Designing a minibinder against polynucleotide kinase 3 phosphatase

Our target is polynucleotide kinase 3 phosphatase: MDGTLIETASGETFPKGIWDMKFKFDILDAIKNLNPKVIFIVTNQGGVEKGLVSQLSIYVKCKYVNDSIMDYCGIDTRFRYCESNNRSNPMRKPNTGMLEKLFDNYKSWNAGLSEKDCLMIGDASGLEGQFSDSDKKTAENFGIDYMDVSEFVKVYGKGI

We start from this 70-residue minibinder: MKTKEEKFDELVEKVKKEAPTLAEYIDSNIEDIKDKVLKLDLPFDDDEVLKDLIIYEAQRVAFRLEVKNR

Structure prediction before any mutation:
Amino acid sequence: MDGTLIETASGETFPKGIWDMKFKFDILDAIKNLNPKVIFIVTNQGGVEKGLVSQLSIYVKCKYVNDSIMDYCGIDTRFRYCESNNRSNPMRKPNTGMLEKLFDNYKSWNAGLSEKDCLMIGDASGLEGQFSDSDKKTAENFGIDYMDVSEFVKVYGKGI
Amino acid sequence: MKTKEEKFDELVEKVKKEAPTLAEYIDSNIEDIKDKVLKLDLPFDDDEVLKDLIIYEAQRVAFRLEVKNR
Repeated sequence: MDGTLIETASGETFPKGIWDMKFKFDILDAIKNLNPKVIFIVTNQGGVEKGLVSQLSIYVKCKYVNDSIMDYCGIDTRFRYCESNNRSNPMRKPNTGMLEKLFDNYKSWNAGLSEKDCLMIGDASGLEGQFSDSDKKTAENFGIDYMDVSEFVKVYGKGI
Repeated sequence: MKTKEEKFDELVEKVKKEAPTLAEYIDSNIEDIKDKVLKLDLPFDDDEVLKDLIIYEAQRVAFRLEVKNR
């Protein structure tokens, strides 16, 4: 989510609030061109000083991103976030708990979906200049295909 | 004792101080935002819930205008 779908209007590393968030429309347009059946948003949100950001504020941030993408792309969009900084938390990326919850819930209503139908897109791919590989590891651990967001835009961002 | 509308008006002023860039979107759409926020059957004694809903609705207005202008 942060760094993949949005950046700050202020130029700061972290947005001061949802009013400081800007969507990367080249990425949203590439998603629209791919035209998936559903978009799952999974995000670690544990970097907030817990006394300074409420659970509701994290929810509102994610809901704003979710609802805006769904309206822009016209594609069913769902989200989960992990507020824990604990690397052992099964929900925190690169663990797969958030994806498992979204995927299993969606499968209850949509028979025939499998891991082979999925593509994960992220900015934590272990590439030069990136801070981690946690998004790539999440996809590997869940058993789905992965693409760095910059490559995704190059492949799907042209011609429609 | 404060009415739901008086509490809404107070929270709008707090939002404008916290996020000045939202002020014009709130003012231009105040009745629509008020209707959406106060229509919800939620406990209105939680100022943080109401404040976050006002911020959400105002930023959704800003987003729709950005999309329209693309």

The structures and binding effects here are all model predictions, and experiments might show something different.

Step 1. Swapping in D52E, Q59L and F63I is predicted to be very detrimental to binding relative to the parent, our best design so far. All three sit in the binder's third helix. There Asp52 rests against the target's Leu56 and Val60, Gln59 hydrogen-bonds to target Tyr64, and Phe63 nestles among target Phe23, Phe25 and Tyr64. The variant has no reliable docked position. Losing the amide and the aromatic ring may explain that, but we can't separate the swaps.

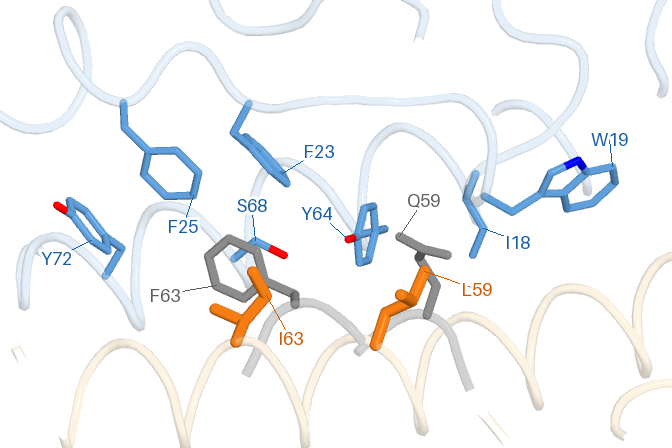
F63I and Q59L near target Trp19, Phe23, Phe25 and Tyr64, with old side chains gray, new ones orange and target residues blue. The close-ups each come from a single predicted structure, whose polar contacts are dashed; a bond that most other predictions lack is treated as absent in the text.

Step 2. L22A with R60F seems to diminish predicted affinity sharply. Leu22, in the binder's second helix, touches target Trp19, while Arg60, in the third, hydrogen-bonds to target Ser68 and forms a salt bridge with Asp71. Alanine has less reach, and phenylalanine can make neither polar link. The model can't place this variant with confidence.

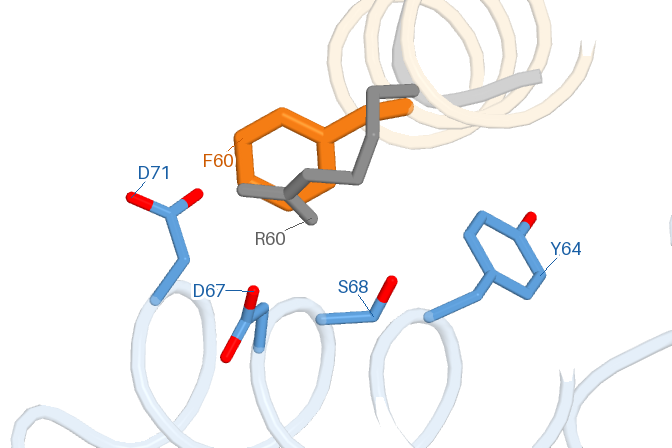
R60F beside target Tyr64, Asp67, Ser68 and Asp71.

Step 3. The R60N and E66W swaps severely compromise computed affinity. Asparagine lacks the length and charge of binder Arg60, and tryptophan adds bulk where Glu66, further along the helix, meets target Phe25. Without a trustworthy complex, either remains a suspect.

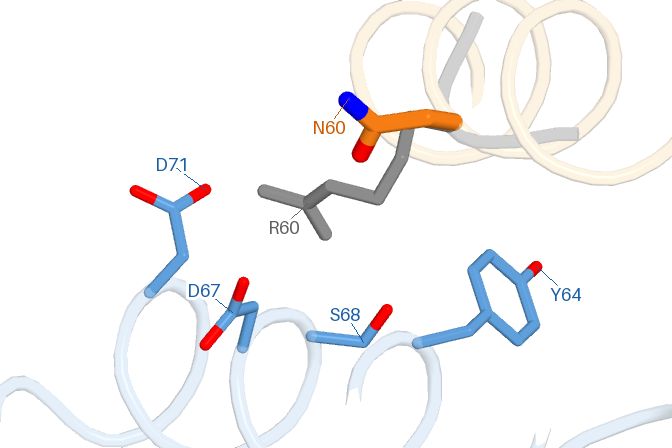
R60N with target Tyr64, Asp67, Ser68 and Asp71.

Step 4. For T21D with D47K, the predicted verdict is a much impaired binder. Yet Thr21, in the binder's second helix, only grazes target Trp19, and Asp47, in the third, makes no lasting contact. The variant's placement is uncertain, and the old contacts don't explain so large a loss.

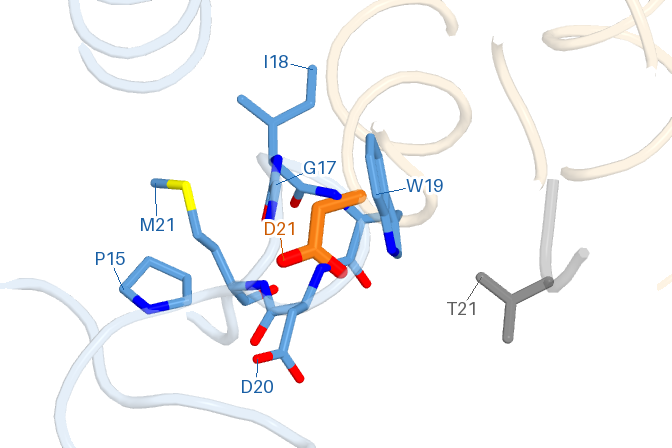
T21D, with the variant overlaid on the parent's pose, near target Ile18, Trp19 and Asp20.

Step 5. Q59I with E66I is expected to be highly detrimental to binding, and no clear binding mode emerges. Isoleucine can't reproduce the hydrogen bond from binder Gln59 to target Tyr64. It also branches close to the backbone, which may fit poorly there or at binder position 66, against target Phe25.

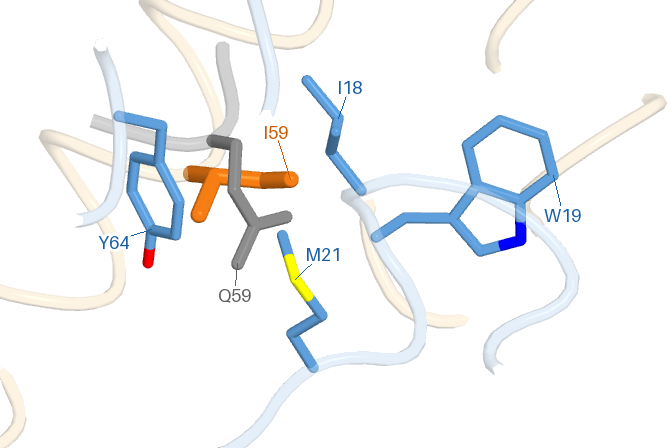
Q59I among target Ile18, Trp19, Met21 and Tyr64.

Step 6. L22M with Y56D seems to cut modelled affinity drastically, leaving no dependable pose. Tyr56, in the binder's third helix, lies against target Val60, Lys63 and Tyr64 and hydrogen-bonds to Asp67. Aspartate removes the ring and brings a negative charge toward that acidic partner. This looks harsher than methionine beside target Trp19, though neither swap is tested alone.

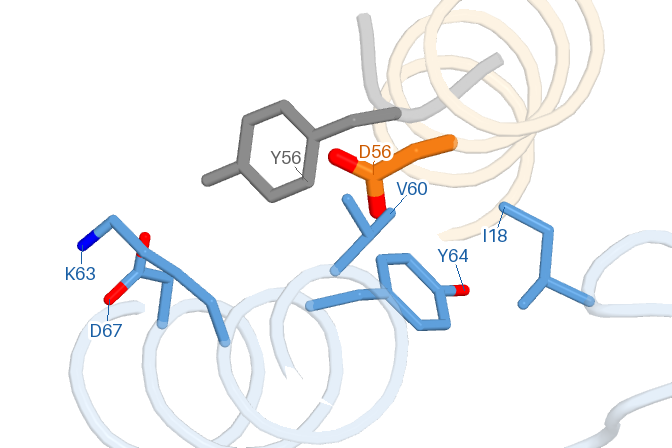
Y56D facing target Val60, Lys63, Tyr64 and Asp67.

Step 7. The E18D, A19M and D52N swaps roughly spare predicted affinity. Binder Asn52 keeps the contacts with target Leu56 and Val60, so the charge there seems dispensable. Binder positions 18 and 19, in the first helix and following loop, let go of target Trp19, as do Ile55 and Gln59. The contacts don't tell us why that costs so little. We keep the parent.

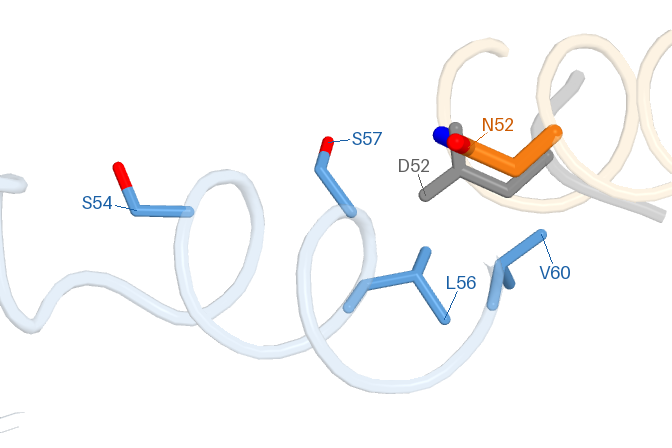
D52N next to target Leu56, Ser57 and Val60.

Step 8. For E18Y, Q59V and E66Q, the computed verdict is an impaired binder, with no settled pose. The outer two swaps alter residues that touch target Trp19 and Phe25. Valine at binder position 59 again removes the amide that bonds to target Tyr64, a plausible part of the loss.

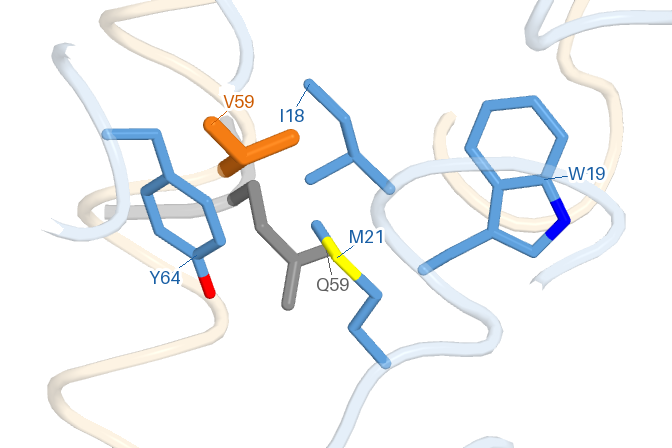
Q59V near target Ile18, Trp19 and Tyr64.

Step 9. L53W with L65Y is predicted to be beneficial for binding. Neither leucine, both in the binder's third helix, steadily touches the target. Now Trp53 reaches target Tyr59, Val60 and Lys63, while binder Tyr65 stays out of contact. The broad indole ring covering extra nonpolar surface is the likelier cause, although the swaps come together. We carry both forward in a new parent.

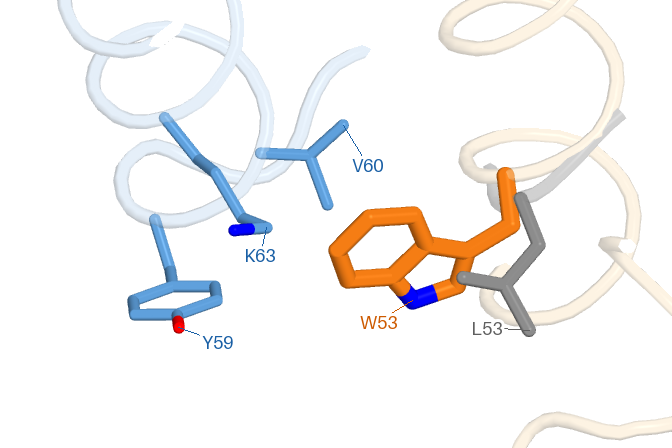
L53W alongside target Tyr59, Val60 and Lys63.

Step 10. L22W with Q59I seems to diminish computed affinity greatly, and the model finds no convincing complex. Tryptophan may crowd target Trp19, where binder Leu22 fits, and isoleucine once more forfeits the hydrogen bond to target Tyr64.

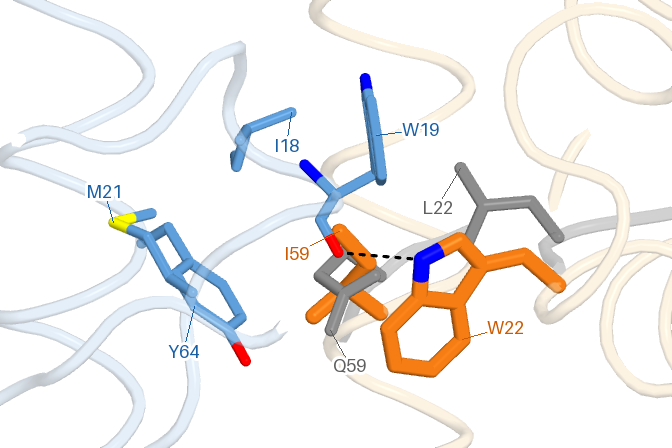
Q59I and L22W around target Ile18, Trp19 and Tyr64.

Step 11. The V49A and R60M swaps leave predicted affinity about intact. Ala49, in the binder's third helix, brushes target Leu56, where this parent's valine has no steady contact. Binder Met60 still lies against target Tyr64 and Asp67 but loses the links to Ser68 and Asp71. Notice that binder Arg64 now takes over the salt bridge to Asp71. A long, flexible side chain plus a neighbouring charge may stand in for arginine. The parent stays.

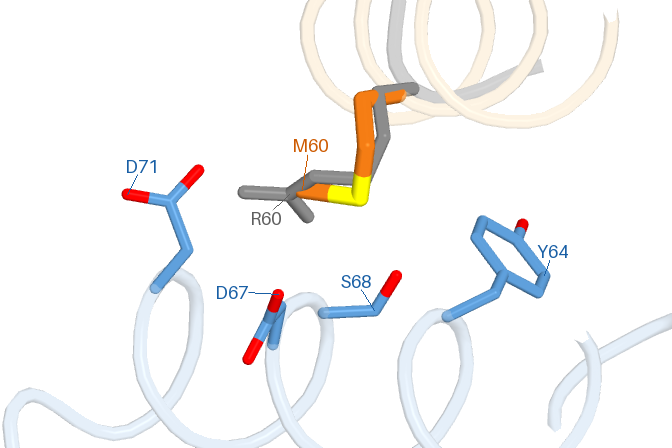
R60M beside target Tyr64, Asp67, Ser68 and Asp71.

Step 12. For E18W with F63Q, the modelled verdict is a weaker binder. Binder Gln63 keeps target Phe23 and Tyr64, even hydrogen-bonding to the latter, but gives up Phe25, Ser68 and Tyr72. Binder Glu66 also slips off Phe25, and Trp18 hardly reaches target Trp19. A new hydrogen bond apparently can't repay the lost packing.

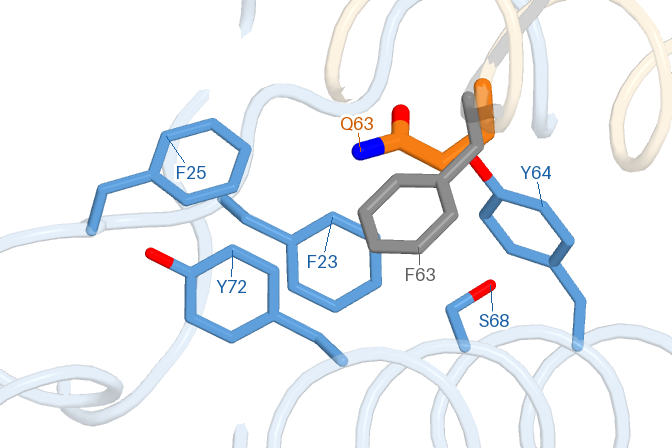
F63Q among target Phe23, Phe25, Tyr64 and Tyr72.

Step 13. R60N with F63M is expected to be detrimental to binding. Binder Asn60 only skims target Tyr64 and Ser68, losing both arginine's polar links and the packing that methionine preserved there. Binder Met63 holds target Phe23 and Phe25 but neither tyrosine, and Gln59 loses target Trp19. Length at 60 and a broad ring at 63 may both matter.

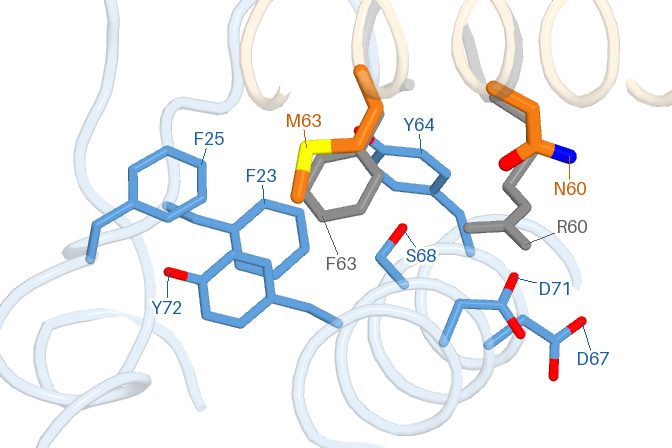
F63M and R60N with target Phe23, Phe25, Tyr64 and Asp71.

Step 14. L11N, I30Y and E66T seem to enhance predicted affinity. Binder positions 11 and 30, in the first and second helices, have no steady target contact before or after, and Thr66 touches target Phe25 just as glutamate did. So the contacts leave this gain unexplained. All three swaps join the parent.

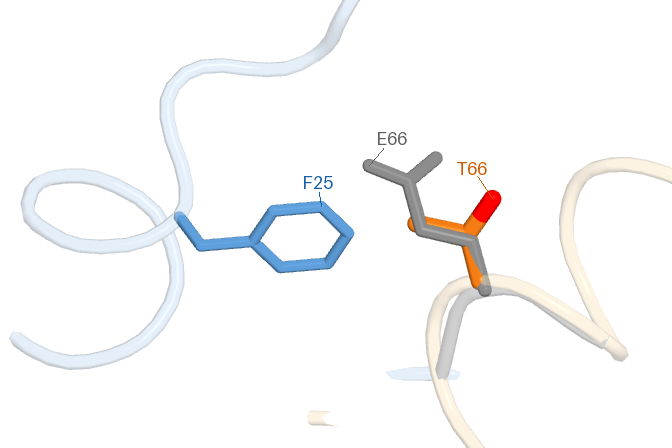
E66T next to target Phe25.

Step 15. The Q59Y and R70F swaps badly compromise modelled affinity. Binder Tyr59 hydrogen-bonds to the backbone of target Ile18 and Trp19 instead of to Tyr64, while binder Glu18 and Leu22 lose Trp19. At the binder's tail, Arg70 touches target Phe25, pairs with Asp29 and hydrogen-bonds to Tyr72; phenylalanine keeps none of this. Both sites probably contribute.

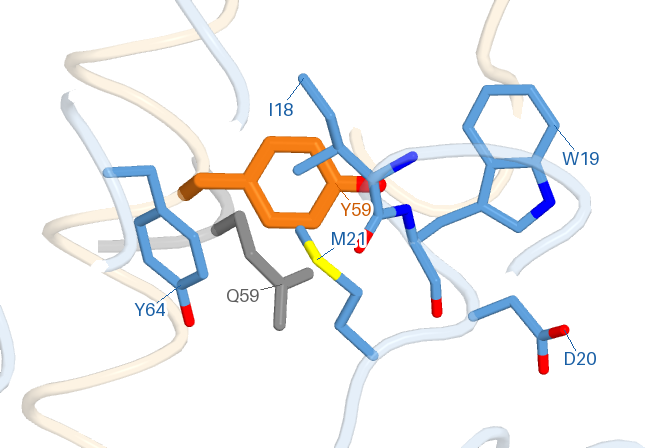
Q59Y near target Ile18, Trp19 and Tyr64.

Step 16. For T21F with V49A, the predicted verdict is an improved binder. Binder Phe21 packs against target Trp19, which threonine only grazed, as binder Glu18 and Leu22 release it. Binder Gln59 gains a hydrogen bond to that tryptophan's backbone, and Asp52 picks up target Ile18 and Val60. Binder Ala49 loosens its touch on target Leu56, so the new aromatic pairing is the more plausible cause. Both swaps go forward.

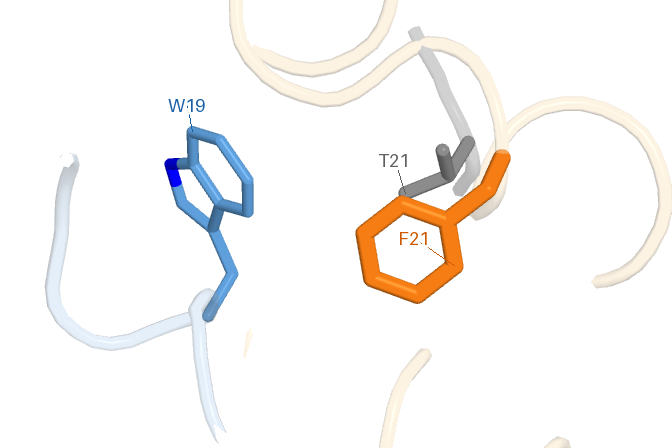
T21F beside target Trp19.

Step 17. I55F with Y56D is predicted to be very detrimental to binding, with no reliable docking. Ile55, in the binder's third helix, fits against target Ile18 and Trp19, where phenylalanine may be too bulky. And this second large loss involving Y56D suggests that an acid poorly replaces tyrosine near target Asp67.

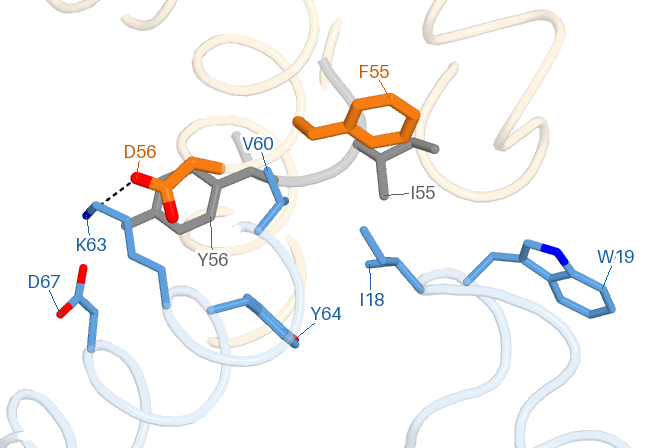
Y56D and I55F facing target Ile18, Trp19, Tyr64 and Asp67.

Step 18. Q59Y with F63M seems to diminish computed affinity steeply. Binder Tyr59 keeps glutamine's contacts, but Ala19 and Phe21 lose target Trp19, perhaps displaced by the larger ring. Binder Met63 again misses target Tyr64 and Tyr72. Packing thins in two places at once.

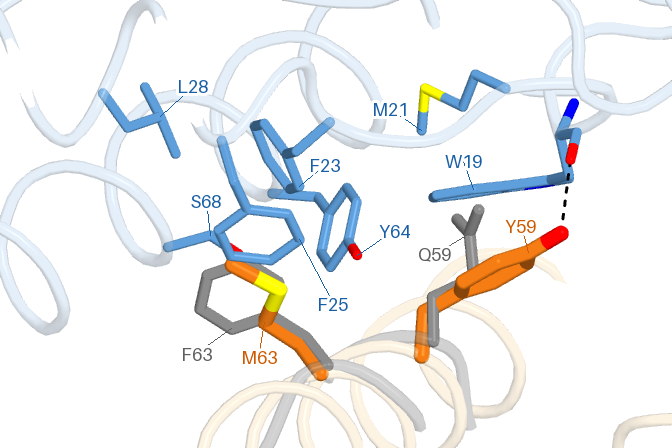
F63M and Q59Y among target Trp19, Phe23, Phe25 and Tyr64.

Step 19. The A49V and F63V swaps severely compromise predicted affinity, and the pose becomes uncertain. Valine at binder position 49 merely restores what earlier parents had. Suspicion therefore falls on Val63, probably too small to span target Phe23, Phe25, Tyr64 and Tyr72.

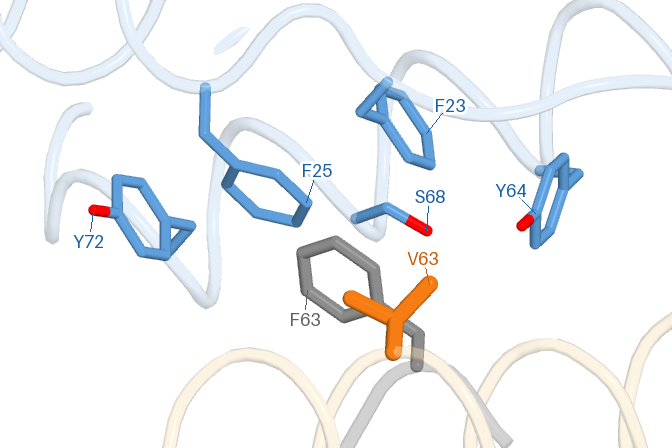
F63V with target Phe23, Phe25, Tyr64 and Tyr72.

Our best design, then, comes from step 16. It carries L11N, T21F, I30Y, V49A, L53W, L65Y and E66T, has a confidently modelled interface, and is predicted to bind far better than the start.

Here is its sequence: MKTKEEKFDENVEKVKKEAPFLAEYIDSNYEDIKDKVLKLDLPFDDDEALKDWIIYEAQRVAFRYTVKNR

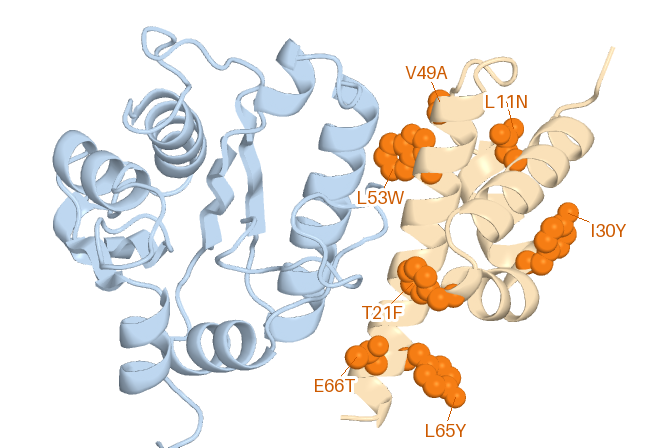
The whole final complex, with the target pale blue, the binder pale orange and side chains that differ from the start as orange spheres.

So what does this target want? The predictions favor aromatic side chains along the binder's third helix: Phe63 among target Phe23, Phe25, Tyr64 and Tyr72; Tyr56 against target Val60 and Tyr64, bonding to Asp67; and Trp53 over target Tyr59, Val60 and Lys63. Around target Trp19, they favor a ring at binder position 21, a nonpolar Ile55 and a slender, hydrogen-bonding Gln59. The target's acidic Asp71 and Asp29 are met by binder Arg60 and Arg70, though methionine appears tolerable at 60 with Arg64 nearby.

The predictions disfavor acids at binder positions 21 and 56, nonaromatic replacements at 63, branched nonpolar residues or tyrosine at 59, asparagine or phenylalanine at 60, and phenylalanine at 70. Because every step combines swaps, each of these preferences remains an inference.